# Fitting a minibinder to TNFAIP8-like protein 1

A lysine sat among leucines on a helix of human tumor necrosis factor alpha-induced protein 8-like protein 1, offering a binder both a greasy stem to lean on and a charged tip to pair with. A 69-residue minibinder directed at this site went through a series of mutations, with each candidate built from the best design so far, called the baseline. All the structures and changes in binding came from computation, and none was measured.

Target sequence: MDTFSTKSLALQAQKKLLSKMASKAVVAVLVDDTSSEVLDELYRATREFTRSRKEAQKMLKNLVKVALKLGLLLRGDQLGGEELALLRRFRHRARCLAMTAVSFHQVDFTFDRRVLAAGLLECRDLLHQAVGPHLTAKSHGRINHVFGHLADCDFLAALYGPAEPYRSHLRRICEGLGRMLDEGSL

Starting binder: MSEREREERFERTPAFQALAAAALDPGVSDAEFDRLFLRALAEYSAMGGLLDTLEQVLGREVERRRRQQ

Here is the predicted structure of the unmutated complex.
């Protein structure tokens, strides 16, 4: 049985950062129950698609690391007005994408993988611009890896396809996204 | 100023020294450590340092101090 947990991965990353750097309080703020449930399902869908626990863990690790660094930049007031405006646009686009992803699941025959892919790549570009001078090329590579996977049209087609376990993963992802949108946490 | 020179200058600052000591002190609360980290990040950024390299500098110093204990 695969016992993967986004919370466990984040805690392990937190421990490594704390042995070299870090603040537990900053790290812990970035992962709540609803977010971790969505990310756990995303891990499972990625594992199914890649047929690799290592690849799925790598994608989630990169996502968590990017989120942690963004949180540190925000809490440390490292982003200027232009960069904060880009991040607000990123959040707006991500919210619109989440709404679209949920709508494609709820309304039969509406799914269009190109719409999701284009939106995800736009979010990637906004994030690069918002954090650009503050992070190294390695961290920008993590952003590319995460969004490259999410925007992969073959992955999106599989995720929205009729086969299990993808149908179950998508359902749970969309239920979590819906809760995040309702709560304003997105 | 070179990246190495920036790191070395930063390592000598009181803000970094306090952060490194706090990283090794089990009595420091998470909230206190967070404040020390963010202060050190602000100072490092003011001298042109990046968050990613702060992580490396702190990790190096913490590891060095642990070997001396």
């Amino acid at each position: 049985m695969d016992t993967f947990s986004t919370k466990s991965l984040a805690l392990q990353a937190q421990k490594k950062l704390l042995s070299k750097m870090a603040s537990k309080a900053v790290v812990a703020v970035l992962v709540d129950d609803t977010s971790s449930e969505v990310l756990d399902e995303l891990y499972r869908a990625t594992r199914e698609f890649t047929r690799s626990r290592k690849e799925a863990q790598k994608m989630l690790k990169n996502l968590v690391k990017v989120a942690l660094k963004l949180g540190l930049l925000l809490r440390g007031d490292q982003l200027g007005g232009e960069e904060l405006a880009l991040l607000r646009r990123f959040r707006h686009r991500a919210r619109c994408l989440a709404m679209t992803a949920v709508s494609f699941h709820q309304v039969d025959f509406t799914f269009d993988r190109r719409v999701l892919a284009a939106g995800l790549l736009e979010c990637r570009d906004l994030l690069h611009q918002a954090v650009g001078p503050h992070l190294t090329a390695k961290s920008h590579g993590r952003i590319n890896h995460v969004f490259g996977h999410l925007a992969d049209c073959d992955f999106l087609a599989a995720l929205y396809g009729p086969a299990e376990p993808y149908r179950s993963h998508l359902r749970r992802i969309c239920e979590g996204l819906g809760r995040m949108l309702d709560e304003g946490s997105l | 100023m070179s990246e190495r020179e920036r790191e070395e200058r930063f390592e000598r600052t009181p803000a970094f020294q306090a952060l490194a000591a706090a990283a090794l002190d089990p009595g420091v609360s998470d909230a206190e450590f967070d404040r020390l980290f963010l202060r050190a990040l602000a100072e490092y950024s003011a001298m042109g340092g990046l968050l990613d390299t702060l992580e490396q500098v702190l990790g190096r110093e913490v590891e060095r101090r642990r070997r001396q204990q």

That lysine was the target's K69. In the starting model it formed salt bridges with D52 and E55 on the binder's helix 4, while the binder's L51 lay against it and the target's L72, L73 and L135. The binder's helix 3 ran past the target's M21, R75 and Q78, and the loop between helices 3 and 4 met the target's H134.

## The outer parts of helix 4

The first candidate carried R66L, near the end of the binder's helix 4, where the arginine only grazed the target's S19. It was predicted to match the baseline in binding. The leucine found no lasting partner, and the binder shifted, gaining a backbone hydrogen bond to the target's K20 and packing against L18 and R75, but losing touch with H134. These changes may have offset one another, and the mutation was dropped.

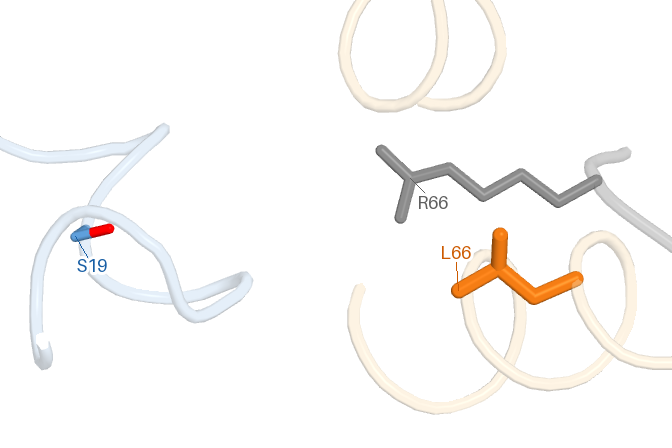
R66L beside the target's S19, with the old side chain in gray, the new one in orange and the target's residue in blue. In every panel, a dashed line is a polar contact in that particular model; a bond that most other predictions lack is treated as absent in the text.

V57L enlarged a helix 4 valine that had no consistent contact with the target. Introducing it left the predicted affinity about the same. The leucine also stayed clear of the target, although the pose moved: the binder picked up contacts with the target's L18, K20 and A22, while its F37 left the target's M21. The starting design remained the baseline.

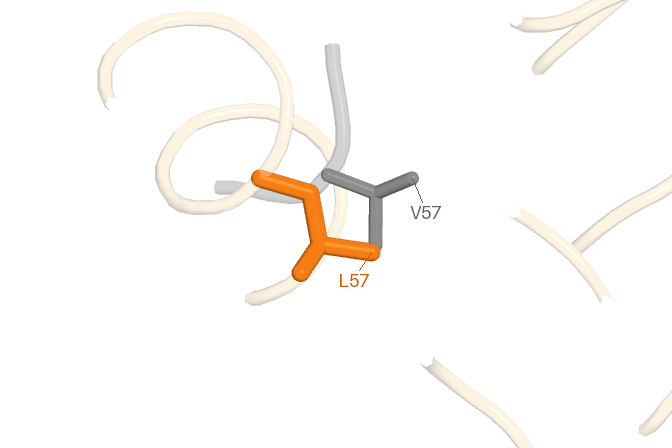
V57L on the binder, with no target residue near enough to be drawn.

## Helix 3, facing R75 and Q78

D34S removed the binder aspartate that formed a salt bridge with the target's R75. The variant was expected to be about as able to bind as the baseline. Serine cannot replace the charge, but the model gave no reliable placement for this candidate, so its contacts could not explain the tie. It was not kept.

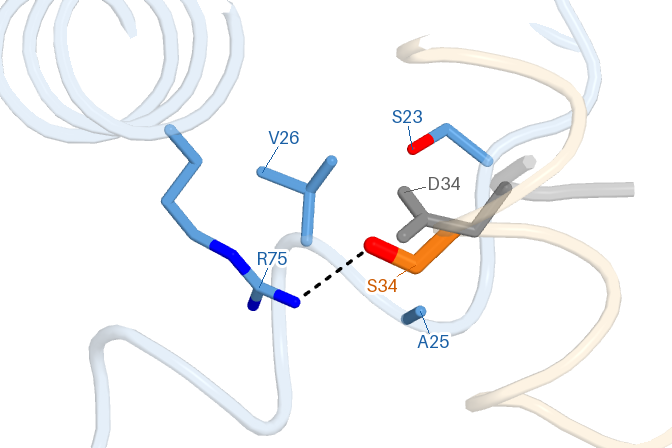
D34S with the target's S23, A25, V26 and R75.

Earlier in the same helix, D30Q replaced an aspartate that skimmed the target's S23, K24 and A25. Against the baseline, it was a predicted tie. The longer glutamine rested on the target's A25 and hydrogen-bonded to its backbone, while the binder's F33 and F37 moved off the target's M21 and onto V26. One set of contacts seemed to have been traded for another of similar worth, and the baseline stood.

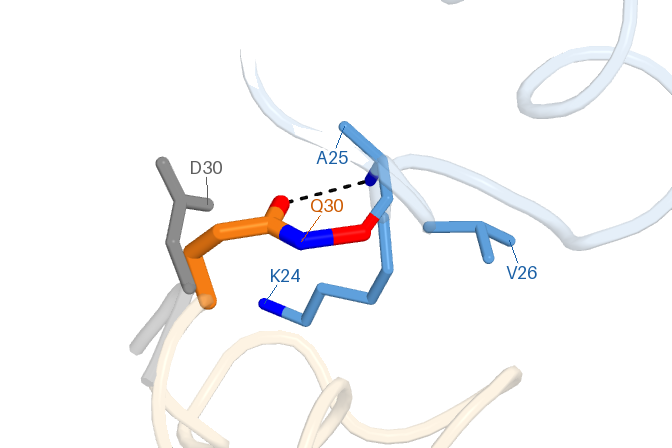
D30Q with the target's K24, A25 and V26.

Next came S45L, at a helix 3 serine that hydrogen-bonded to the target's Q78. Predicted binding probably worsened. The candidate's pose was too uncertain to read, but leucine has no hydroxyl and is much bulkier, so it plausibly made a poorer partner for the glutamine's polar amide. The serine stayed.

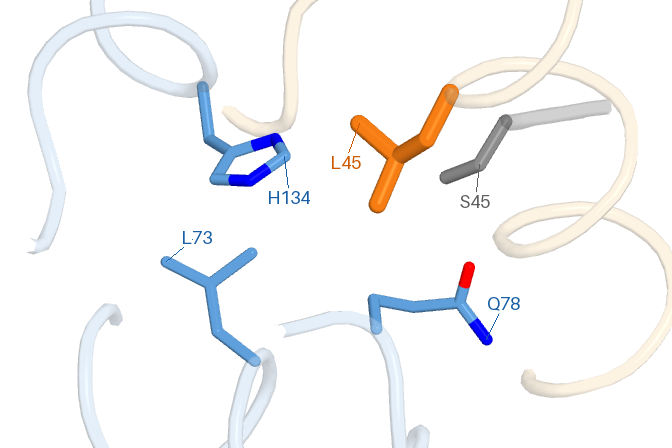
S45L with the target's L73, Q78 and H134.

## The R75 salt bridge and the H134 loop

One candidate combined D34E, at the binder's salt bridge to the target's R75, with L50Q, at the loop leucine resting on the target's H134. Its modelled grip was tighter than before. E34 preserved the salt bridge, and Q50 still lay against H134 while adding a hydrogen bond to the backbone of the target's P133. An amide suits a target loop whose backbone groups are free to pair, though neither mutation was tested alone and neither could take sole credit. Both entered the baseline.

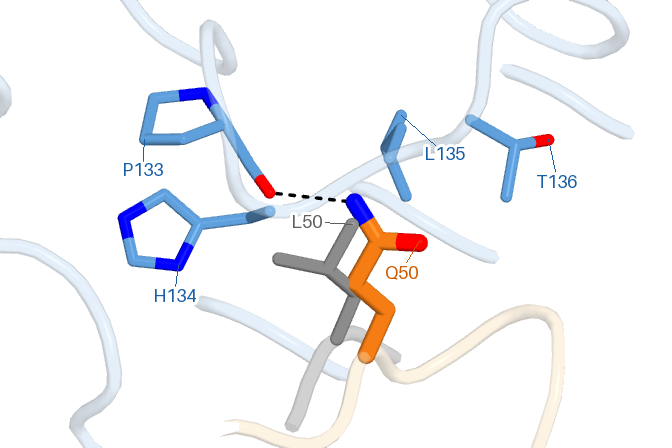
L50Q with the target's P133, H134, L135 and T136.

E34D and Q50N then shortened both side chains by a carbon, at the R75 salt bridge and at the contact with P133 and H134. The binder carrying them matched the new baseline in predicted binding. D34 held the salt bridge and touched the target's A22, while N50 kept H134 but lost the bond to P133. The binder also repositioned, making backbone hydrogen bonds to the target's S19 and K20. Either the P133 bond was dispensable or these contacts made up for it. E34 and Q50 were retained.

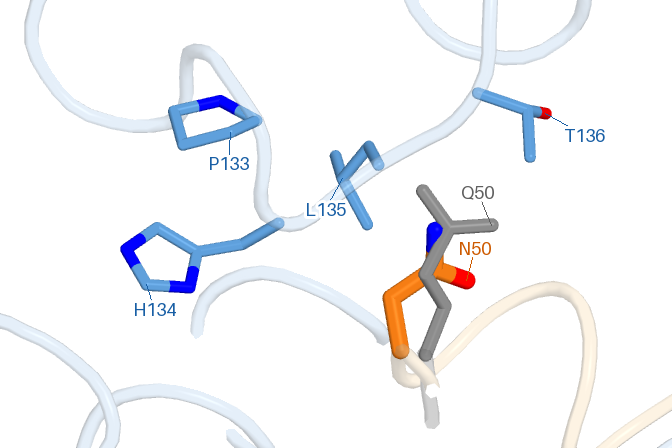
Q50N with the target's P133, H134, L135 and T136.

## Positions off the contact surface

V57L was tried again, now alongside E34 and Q50, with the valine still lacking a regular partner on the target. Introducing it here raised the predicted affinity, and it joined the baseline. L57 made no persistent contact either, so the interface did not explain the gain. Leucine generally favors a helix more than valine does, but the same mutation had tied earlier, so any such benefit apparently depended on the rest of the sequence.

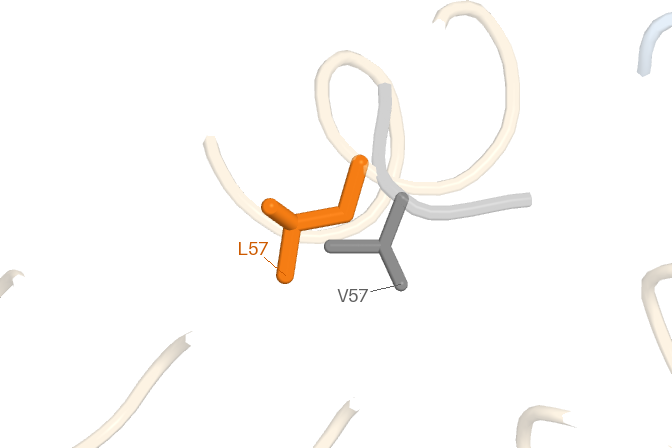
V57L, with no target residue within drawing distance.

R35E reversed the charge of a helix 3 arginine that had no stable contact with the target. The variant was predicted to leave the binder better able to bind, and it too was carried forward. The glutamate likewise had no direct partner. A more negative binder might suit a site bearing K20, K69 and R75, but that was an inference from charge alone.

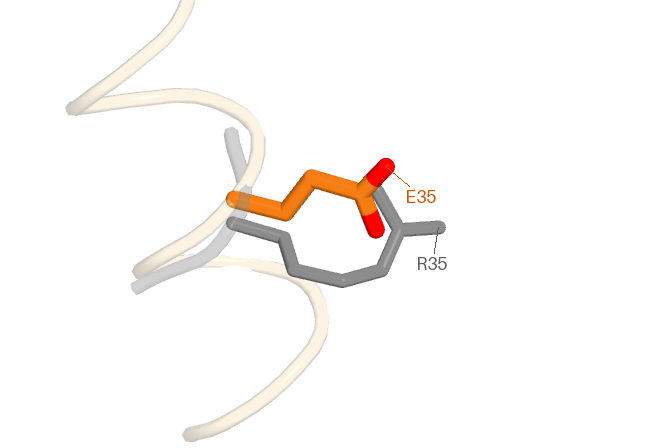
R35E on the binder, with no target residue close enough to appear.

## The junction beside K69

L51Y altered the helix 4 leucine that nestled among the target's K69, L72, L73 and L135 and shared a backbone hydrogen bond with H134. Against the baseline, it lost heavily on predicted binding. The tyrosine kept that bond and most of the packing but no longer touched L73, and new contacts with the target's S19, K20 and M21 did not compensate. A rigid ring with a polar tip probably fitted this greasy spot less well than leucine, which stayed.

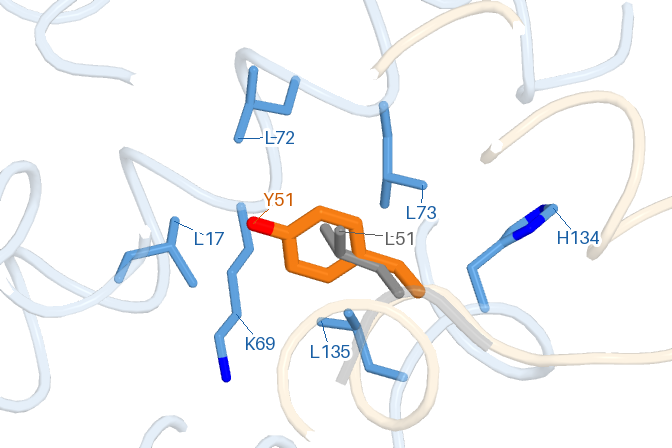
L51Y among the target's L17, K69, L72, L73, H134 and L135.

Q50W and D52Q changed the residues on either side of that leucine. In this baseline, Q50 lay on the target's H134 and hydrogen-bonded to the backbones of P133 and L135. D52 paired with the target's K69, touched L135 and hydrogen-bonded to T136 and S139. With both mutations, computed binding worsened sharply. No trustworthy pose emerged, and the candidate was discarded. Removing the charge opposite K69 and crowding the loop with tryptophan were both plausible causes, and they could not be separated.

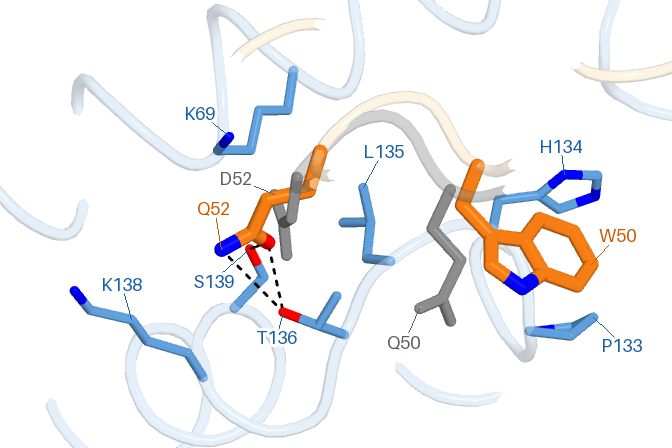
Q50W and D52Q with the target's K69, P133 to T136, K138 and S139.

## Helix 3 and its neighbors

D30L and S45L placed leucines toward opposite ends of helix 3, where the aspartate now rested on the target's M21 and the serine bonded to Q78. This candidate's modelled grip was far looser than before. L30 touched the target's K20 and A22, and the binder's F33 and F37 moved from the target's L18 to M21. L45 met Q78 without a hydrogen bond, and the binder's L41 lost its contact there. The result fitted the earlier doubt about S45L, though D30L may have contributed. Neither was kept.

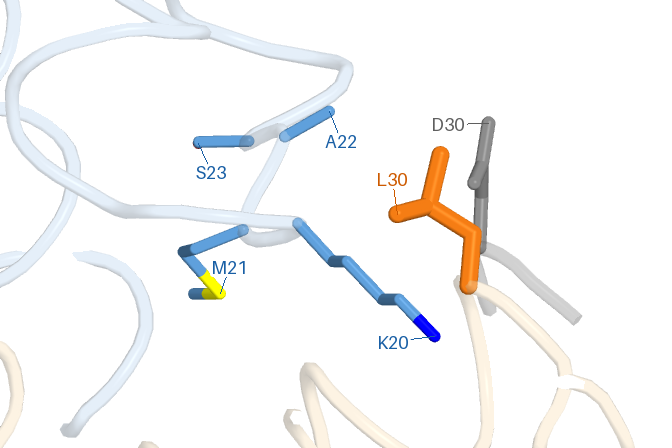
D30L with the target's K20, M21, A22 and S23.

L38G stripped away a helix 3 side chain that lay against the target's R75. The binder carrying it was predicted to underperform the baseline by a wide margin, and it could not be placed with confidence. Glycine offers nothing to cover the arginine's hydrocarbon stem and tends to destabilize helices, so either effect could have been responsible. L38 remained.

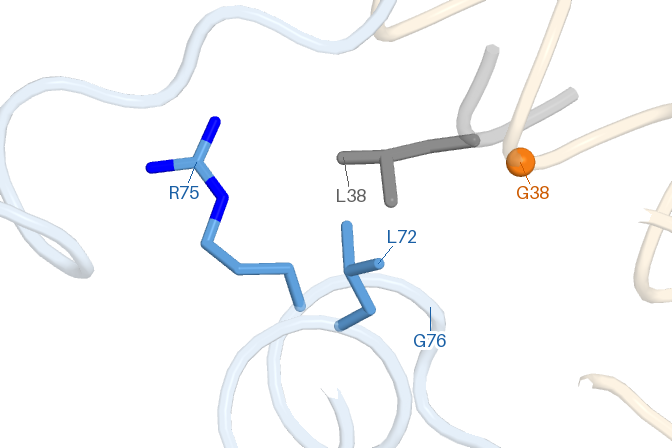
L38G with the target's L72, R75 and G76.

In the loop after helix 3, Q50H replaced the glutamine that touched the target's H134 and bonded to the P133 and L135 backbones. Introducing it lowered the predicted affinity. Histidine kept the P133 bond but lost the other contacts, while the binder's A23 gained one with the target's S19. Because asparagine had tied earlier without either bond, the likelier problem was a ring that sat poorly against H134. Glutamine stayed.

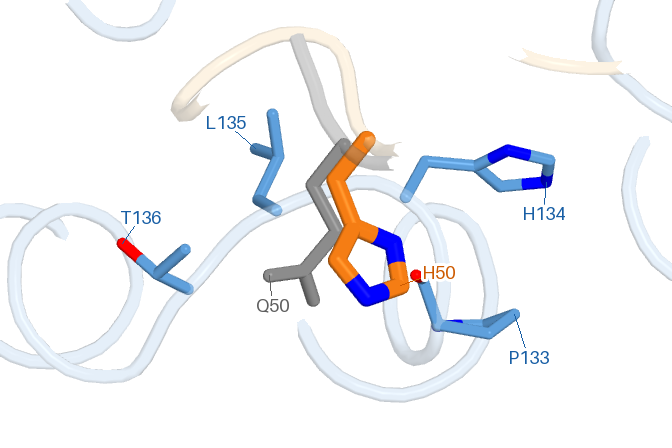
Q50H with the target's P133, H134, L135 and T136.

A23G and F37L trimmed a helix 2 alanine that brushed the target's K20 and a helix 3 phenylalanine that leaned on L18. Predicted binding held. The pose shifted, with G23 making a backbone hydrogen bond to the target's A22, and L37 reaching the target's V27 and L72 as well as L18. Some contacts with the target's K20 gave way to others with M21 and K24. The exchange appeared roughly even, and the baseline was unchanged.

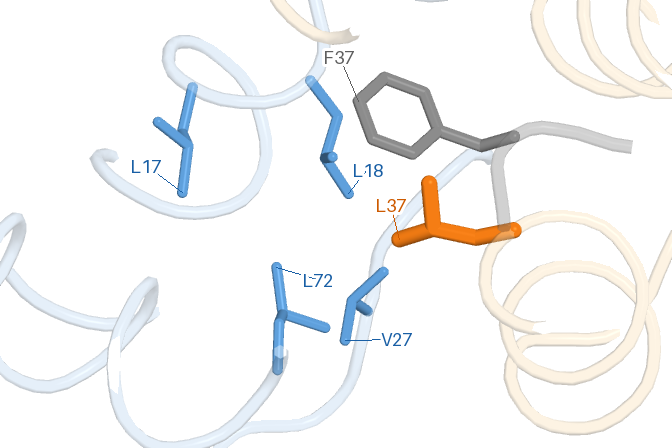
F37L with the target's L17, L18, V27 and L72.

## The whole interface

The best design carried D34E, R35E, L50Q and V57L. It was predicted to bind far better than the starting binder, with moderate confidence in its modelled interface.

Final binder: MSEREREERFERTPAFQALAAAALDPGVSDAEFEELFLRALAEYSAMGGQLDTLEQLLGREVERRRRQQ

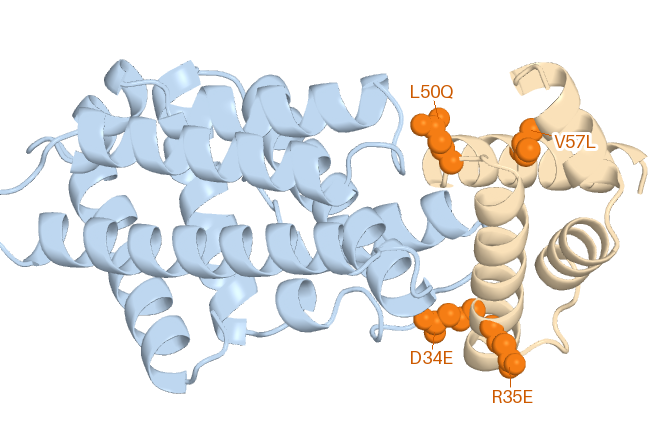
The final complex, with the target in pale blue, the binder in pale orange and the side chains that differ from the start as orange spheres.

The predictions favored a binder anchored around the target's K69. That meant leucine rather than tyrosine at binder position 51, with acidic residues at 52 and 55 to meet the lysine, although 52 was never changed alone and 55 was never changed. At binder position 50, they favored an amide side chain lying against the target's H134, with histidine faring worse and tryptophan suspect.

Along the binder's helix 3, they favored keeping leucine at 38 against the target's R75 and a small hydrogen-bonding residue at 45 facing Q78, avoiding glycine at the former and probably leucine at the latter. Either acid at 34 paired with R75, though serine was also tolerated, and 37 accepted phenylalanine or, alongside A23G, leucine. Contacts along the target's L18 to V26 often rearranged without any predicted gain, so adding more there was a poor guide. Away from the contact surface, the predictions favored glutamate at 35 and, once E34 and Q50 were present, leucine at 57.